# Fitting a helical minibinder to a phosphotransferase subunit

The starting design was an 88-residue minibinder that laid two helices against its target, the lichenan-specific phosphotransferase enzyme IIA component from Bacillota.

Target sequence: MDNRLEQVAMKIILKAGDARENIKAAINCLSKNDKLGYEKEMKEAKENIRQAHASQTQIIQEEATGAAISPTLLFIHAQDTLMTIMSEKNLVENMYMLYNSLEERINKLEGNSCE

Starting binder: HLSLKEREKEELEEELEIVEEEFREVADRLGEFQDEVEAAYAARDDGPSDDDEAADDAADEKTFQFYKEIRKLQIKMIILQAKIKALS

In silico complex, binder last:
Amino acid sequence: MDNRLEQVAMKIILKAGDARENIKAAINCLSKNDKLGYEKEMKEAKENIRQAHASQTQIIQEEATGAAISPTLLFIHAQDTLMTIMSEKNLVENMYMLYNSLEERINKLEGNSCE
Amino acid sequence: HLSLKEREKEELEEELEIVEEEFREVADRLGEFQDEVEAAYAARDDGPSDDDEAADDAADEKTFQFYKEIRKLQIKMIILQAKIKALS
Repeated sequence: MDNRLEQVAMKIILKAGDARENIKAAINCLSKNDKLGYEKEMKEAKENIRQAHASQTQIIQEEATGAAISPTLLFIHAQDTLMTIMSEKNLVENMYMLYNSLEERINKLEGNSCE
Repeated sequence: HLSLKEREKEELEEELEIVEEEFREVADRLGEFQDEVEAAYAARDDGPSDDDEAADDAADEKTFQFYKEIRKLQIKMIILQAKIKALS
């Protein structure tokens, strides 16, 4: 097994973990109504995911060049980890949209809206 | 003249080759798409605009769909390889 590809797979797992920490921090910012902090953390999460995509594409292309394609547990784990974090990012973005919609309705009920 | 066991194994090996060819095709398309994504990202001189953010979100969704297809093919290959091994 080429140790280089194992290191690429580990990089994917680490970048996905970094993105997950950004996503958790973004939710914490949102709970405090810190929208700028939310946006900063989500931007960092997306950058970590973008870098992970490049590494994942490399592994997939390398797997495809072999005479016999043998998916490894490490590569499948890295791919599934990345897909999980992408789903968490999307869910949090949907939560942000819902949060803004509900915040606007609450502000109108409390007389805090800007008109 | 092949035994029944050998005929079953040959059928599975042929099916595996078809799945492997599909995997190579999807991997090539993903590579081409990721090259396009990285080229578009590198062309940004002033950082991302609102249009760039929407394009990045769309690219992530398309990449996720590639990963879903790849995962299905990987699972098929693992199952076929296990069945072939059981007949060996």

In the middle of the interface, the binder covered target His53, Ile60, Met83 and Met86. At one end its acidic residues paired with target Lys46, Arg50 and Lys89, and at the other it held the target loop around Ile69.

All structures and outcomes here were computed predictions, with nothing measured in a lab. Each mutant was built on and compared with the best design so far, called the template.

## The central face and its charged borders

The first mutant combined Y67F and I79D. Binder Tyr67 had hydrogen-bonded to target His53 and touched neighbors including Ile60, Leu82 and Met86, while binder Ile79 had no stable contact. The mutant ranked lower. Phe67 lost the hydrogen bond and its reach to target Leu82 and Met86, and binder Asp60 also let go of the histidine. Those losses may explain the drop, though the substitutions were not separated here.

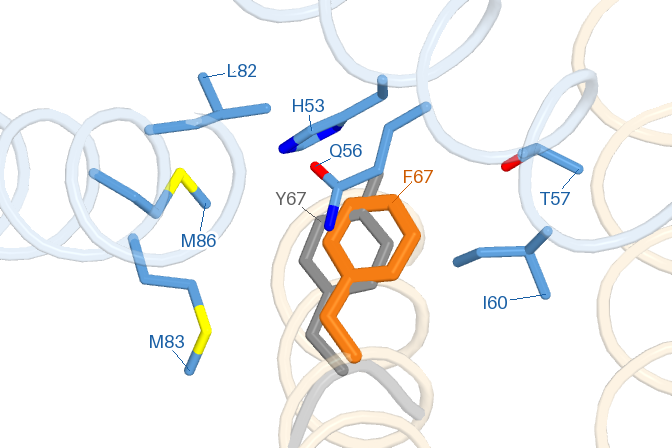
Y67F near target His53, Ile60 and Met86, with the old side chain gray, the new one orange and target residues blue. The close-ups each come from a single predicted structure, whose polar contacts are dashed; the discussion ignores those that don't recur across predictions.

Next came F64Y and R71Y. Binder Phe64 had rested on target Met83 and Met86, and binder Arg71 had formed a salt bridge with target Asp80. Predicted affinity decreased. Tyr64 kept both methionines, but Tyr71 only grazed the target, making the lost charge pair a plausible cause.

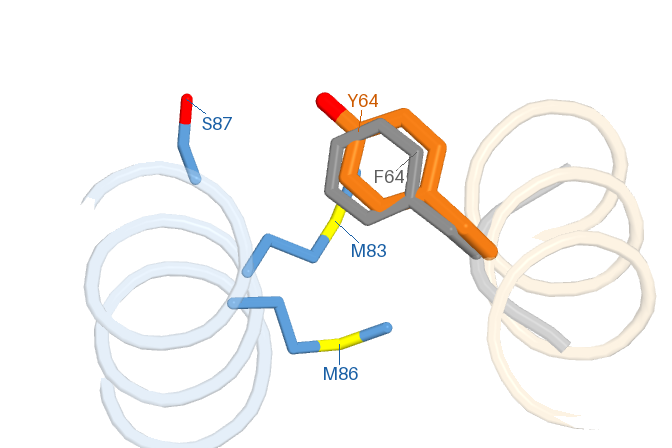
F64Y beside target Met83, Met86 and Ser87.

F23Y, D60M and Y67F were then tried together. Binder Phe23 had lain against target Glu63, Ala64 and Ile69. Binder Asp60 had paired with target Lys89 and, like Tyr67, bonded to target His53. The ranking hardly moved. Tyr23 bonded to target Glu63 as binder Gln74 released it, and Met60 spread across target Lys46, Ile49, Arg50, Met86 and Lys89. That packing may have offset the lost polar contacts.

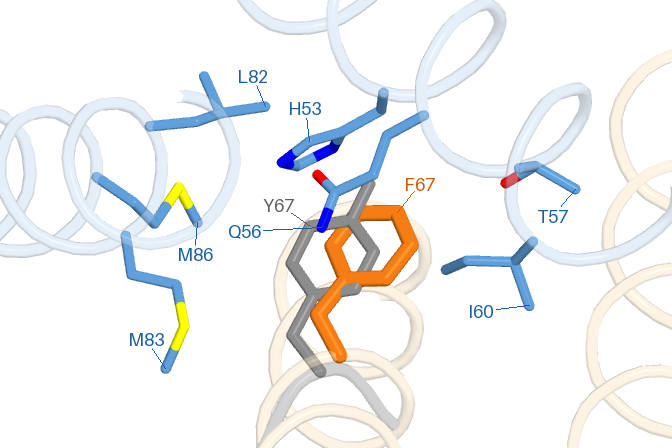
Y67F among target His53, Gln56, Ile60 and Met83.

Another mutant joined D60M and Y67F, again replacing the partners of target His53, with M77I, where binder Met77 had touched target Ile69. It was a better predicted binder and became the template. Ile77 stayed on target Ile69, Met60 covered target Lys46, Ile49, Met86 and Lys89, and Phe67 kept target His53, Gln56 and Ile60. Methionine may suit a patch where lysine stems offer nonpolar surface, but the gain belonged to the trio.

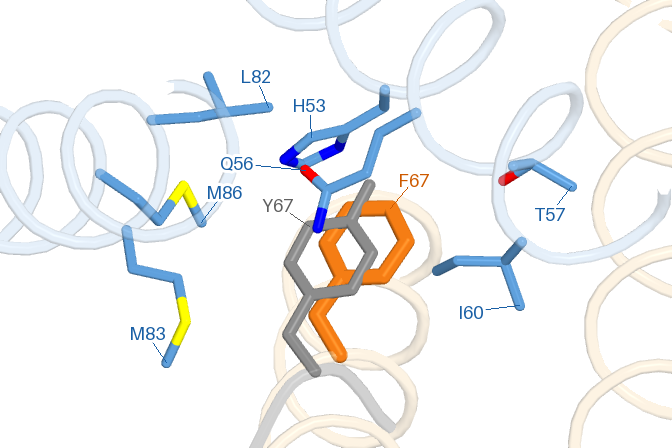
Y67F with target His53, Gln56, Ile60 and Leu82.

## The loop and the neighboring helices

F23Y was tested alone, on a binder ring that now touched target Ile60, Glu63, Ala64 and Ile69. Predicted affinity was essentially unchanged. Tyr23 retained target Ala64 and Ile69, and its hydroxyl found no partner. This mutant differed from the earlier F23Y combination only by M77I, hinting that Ile77 had contributed to the template's advantage.

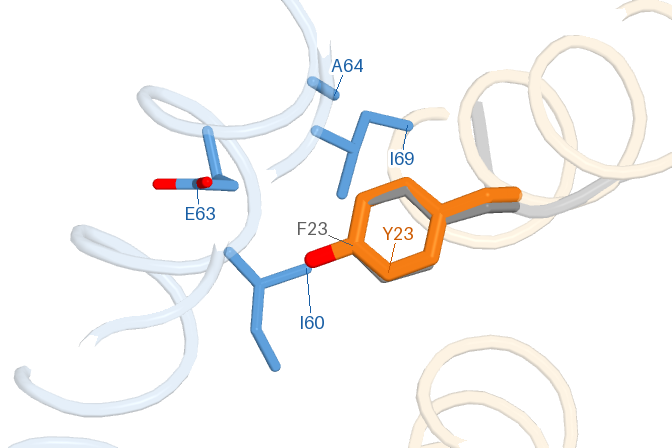
F23Y beside target Ile60, Glu63, Ala64 and Ile69.

R24K, E61D and F67Y followed. Binder Arg24 had bonded to the backbone of target Ala64 and Gly66, Glu61 had brushed target Met86 and Asn90, and Phe67 had sat against target His53. The set was computed to be strongly unfavorable. Tyr67 regained its histidine bond, but Lys24 made no backbone bonds and binder Met60 left target Met86. Lysine probably could not reproduce arginine's broad array of hydrogen-bond donors.

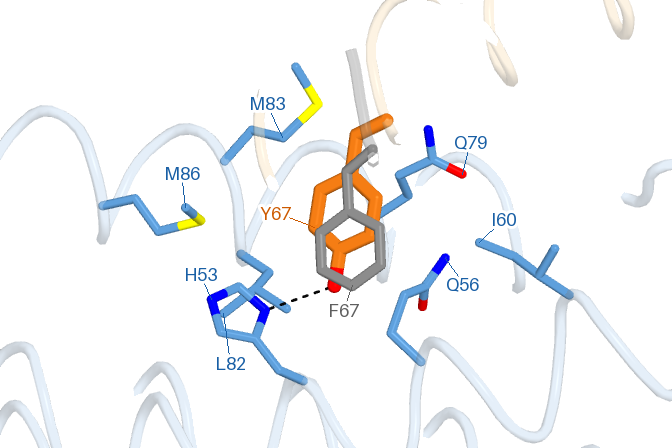
F67Y near target His53, Gln79, Leu82 and Met83.

P48W and R71Q altered a binder loop proline that skimmed target Lys43 and the arginine paired with target Asp80. This mutant ranked about level with the template. Trp48 leaned on target Lys43, Gln71 hydrogen-bonded to target Asp80, and binder Glu53 paired with target Lys46, perhaps compensating for the missing salt bridge.

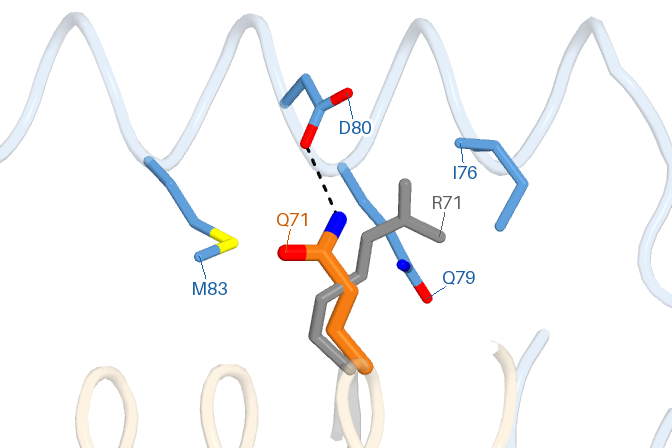
R71Q with target Ile76, Gln79, Asp80 and Met83.

The next set was E20K, Y41F and F67Y. Binder Glu20 had touched target Ile69, Tyr41 had bonded to target Glu47 while lying on Arg50, and Phe67 had occupied the central face. Predicted affinity decreased sharply. Tyr67 bonded to target His53, but Lys20 had no lasting contact, Phe41 lost its hydrogen bond, and binder Arg24 released target Gly66. A looser hold on the loop may have contributed.

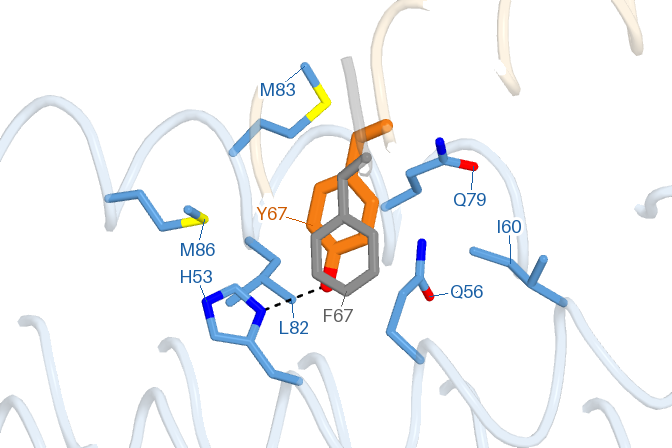
F67Y amid target His53, Gln56, Ile60 and Met83.

F23L, M60L and R71Y replaced the binder's ring beside target Ala64, its methionine on target Ile49 and Met86, and its partner for target Asp80. The result was inferior by the score. Leu23 held only target Ile69, Leu60 no longer reached target Met86 or Lys89, and Tyr71 traded the salt bridge for a hydrogen bond. The leucines may have been too short for their patches.

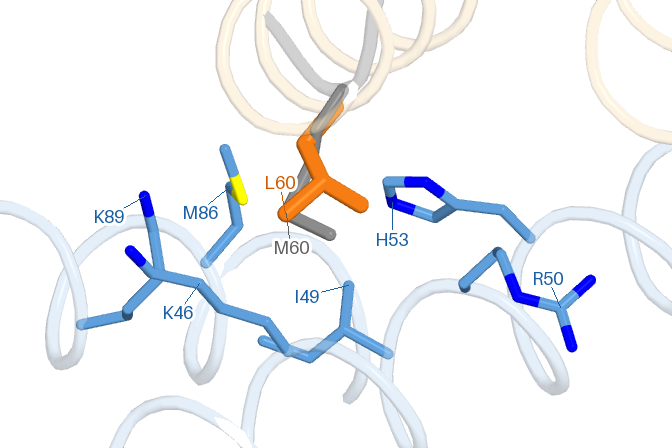
M60L near target Lys46, Ile49, Met86 and Lys89.

E20K and F67Y then appeared as a pair, changing binder contacts with target Ile69 and His53 respectively. The mutant ranked far lower. Tyr67 recovered its histidine bond, Lys20 scarcely reached target Ile69, and binder Arg24 again lost target Gly66. A large drop therefore did not require Y41F. A positive charge one turn from Arg24 might unsettle it, although Tyr67 could share the blame.

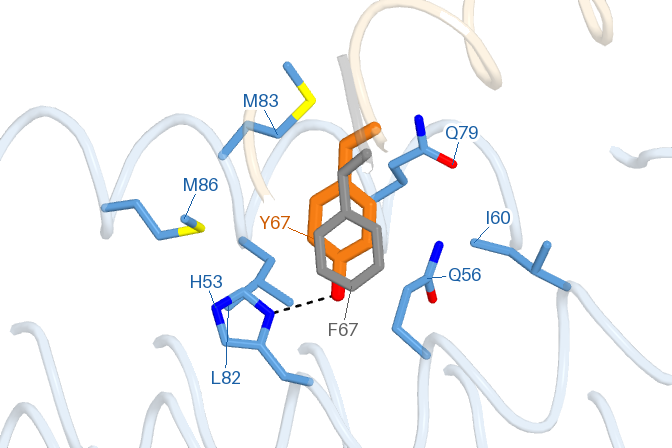
F67Y alongside target His53, Ile60, Leu82 and Met83.

## The outer face and the loop anchor

I79D, by itself, changed a binder residue with no persistent target contact. It was computed to be neutral. Asp79 also stayed clear of the target, suggesting that Y67F had caused the first mutant's decline, when binder position 60 was still aspartate.

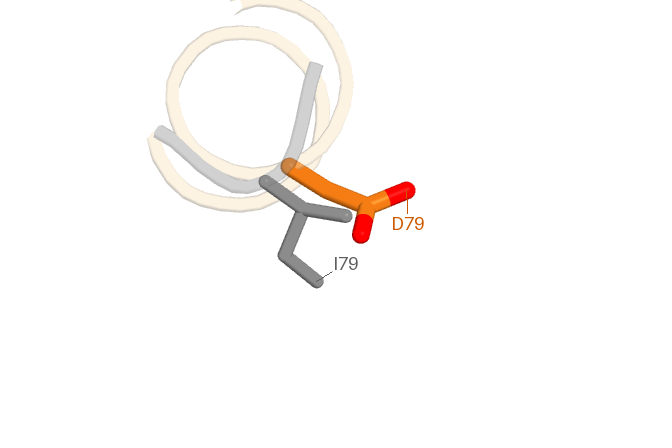
I79D, with no target residue near enough to be drawn.

F23I, A27S and L30F ran along the binder's first helix. Phe23 and Leu30 had both pressed on target Ile60, with Ala27 lightly touching it between them. This was a much poorer predicted binder. It could not be placed reliably on the target, so no new contacts were available to explain why.

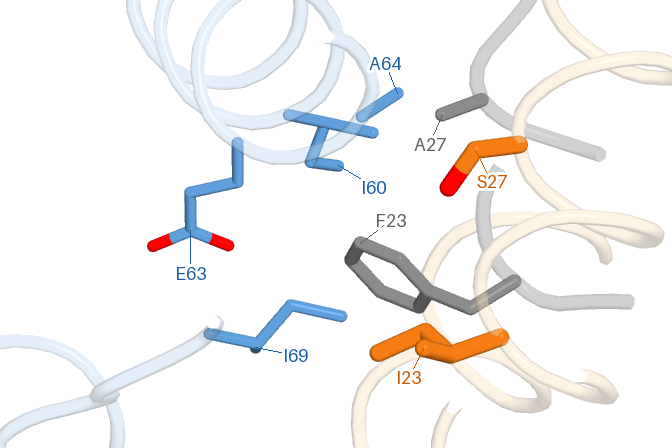
F23I and A27S with target Ile60, Glu63, Ala64 and Ile69.

R24S and D57S changed the binder arginine bonded to the backbone of target Ala64 and Gly66 and the aspartate paired with target Lys46. Predicted affinity decreased greatly. Both serines made only glancing contact, and binder Glu20 and Gln74 slipped off the target loop. Serine was probably too short to anchor either end of the interface.

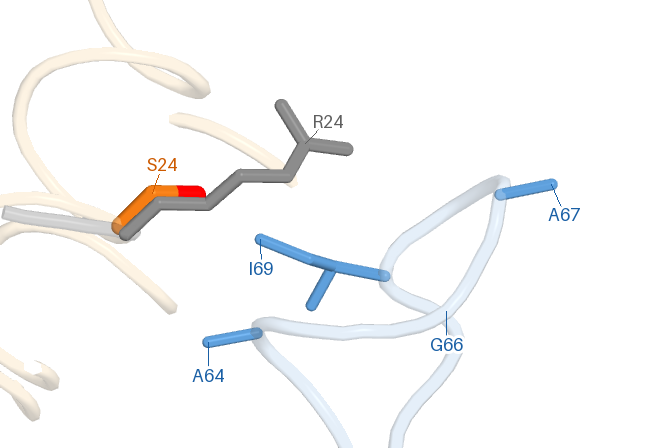
R24S near target Ala64, Gly66, Ala67 and Ile69.

## The methionine patch, the histidine and the rim

E20L, Y41H and F64W replaced binder residues that touched, respectively, target Ile69, Glu47 and Arg50, and Met83 and Met86. The mutant was comparable by the score. Trp64 extended to target Ser87, while Leu20 left target Ile69 and His41 kept only target Arg50. Gains and losses may have canceled.

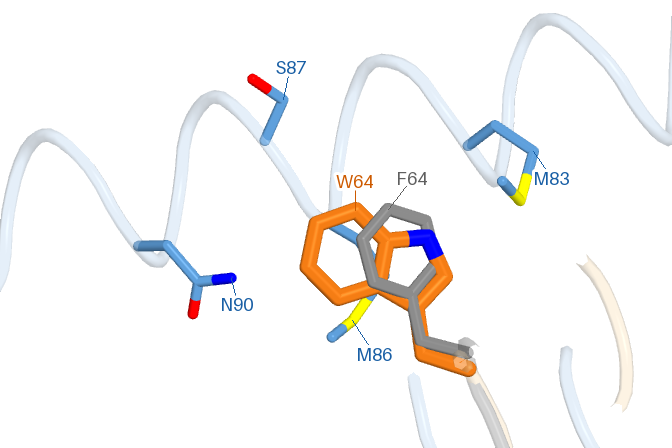
F64W beside target Met83, Met86, Ser87 and Asn90.

T63S removed a methyl group from a binder threonine lying against target His53. It was computed to be favorable and joined the template. Ser63 touched the histidine only faintly, while binder Glu20 gained a bond to the backbone of target Ile69 and binder Gln74 met target Ile76. Less bulk may have let the helices settle more comfortably.

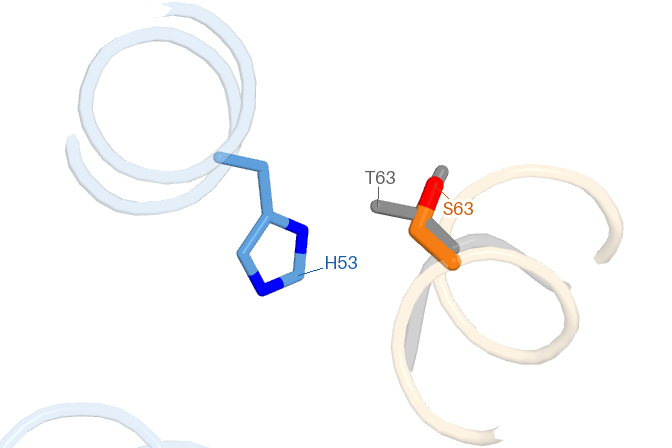
T63S next to target His53.

L30Q, Y41E and Q74H came next. Binder Leu30 had covered target Thr57 and Ile60, Tyr41 had rested on target Arg50, and Gln74 had bonded to target Gln79. The mutant ranked lower. Gln30 bonded to target Gln56 and Thr57, and His74 to target Glu63 and Gln79, but Glu41 hardly met the arginine. Binder positions 30 and 67 both lost target Ile60, so the added hydrogen bonds apparently did not repay the lost packing.

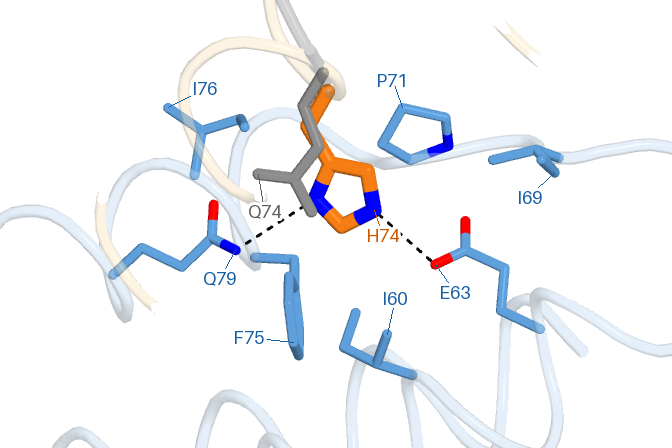
Q74H among target Glu63, Pro71, Phe75, Ile76 and Gln79.

F23Y was also paired with I75D. Binder Phe23 had contacted target Glu63, Ala64 and Ile69, whereas binder Ile75 had no regular partner on the target. Predicted affinity increased, and both substitutions were kept. Tyr23 lay on target Ile60, Ala64 and Ile69, and Asp75 remained out of contact. Binder Met60, Ser63 and Arg71 gained packing on target Arg50, His53 and Ile76 respectively. F23Y alone had been neutral on an earlier template, and the contacts did not reveal which substitution mattered.

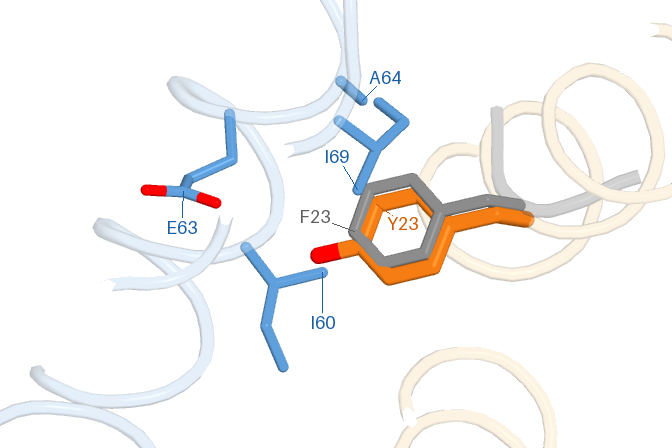
F23Y with target Ile60, Glu63, Ala64 and Ile69.

## The whole interface

The best design carried F23Y, D60M, T63S, Y67F, I75D and M77I. It ranked far higher than the start, and its interface was predicted with confidence.

Final binder: HLSLKEREKEELEEELEIVEEEYREVADRLGEFQDEVEAAYAARDDGPSDDDEAADDAAMEKSFQFFKEIRKLQDKIIILQAKIKALS

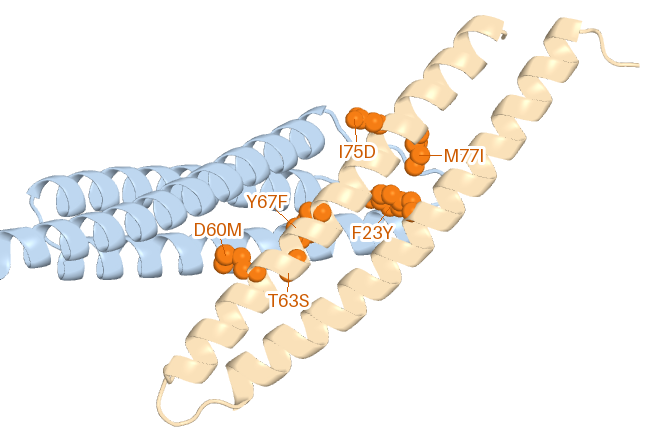
The final complex, with the target pale blue, the binder pale orange and side chains that differ from the start as orange spheres.

The predictions favored a largely nonpolar center: an aromatic ring at binder position 23, Leu30, Phe67 and Ile70 around target Ile60, with Phe64 on the target methionines. Flexible Met60 and branched Ile77 were favored in combination with Phe67, and a small serine at 63 suited the space beside target His53.

Around that center, the preferred designs kept polar anchors. Binder Glu20, Arg24 and Gln81 bonded to the target loop's backbone, and Gln74 to target Gln79. Binder Glu38, Glu53 and Asp57 met the target's basic end, and Arg71 paired with target Asp80.

The warnings came from combined substitutions, so individual blame remained uncertain. The predictions favored avoiding shorter side chains at 24 and 57, lysine at 20 together with tyrosine at 67, tyrosine at 71, and aliphatic replacements at 23. They also favored keeping target Ile60 covered over adding hydrogen bonds around it.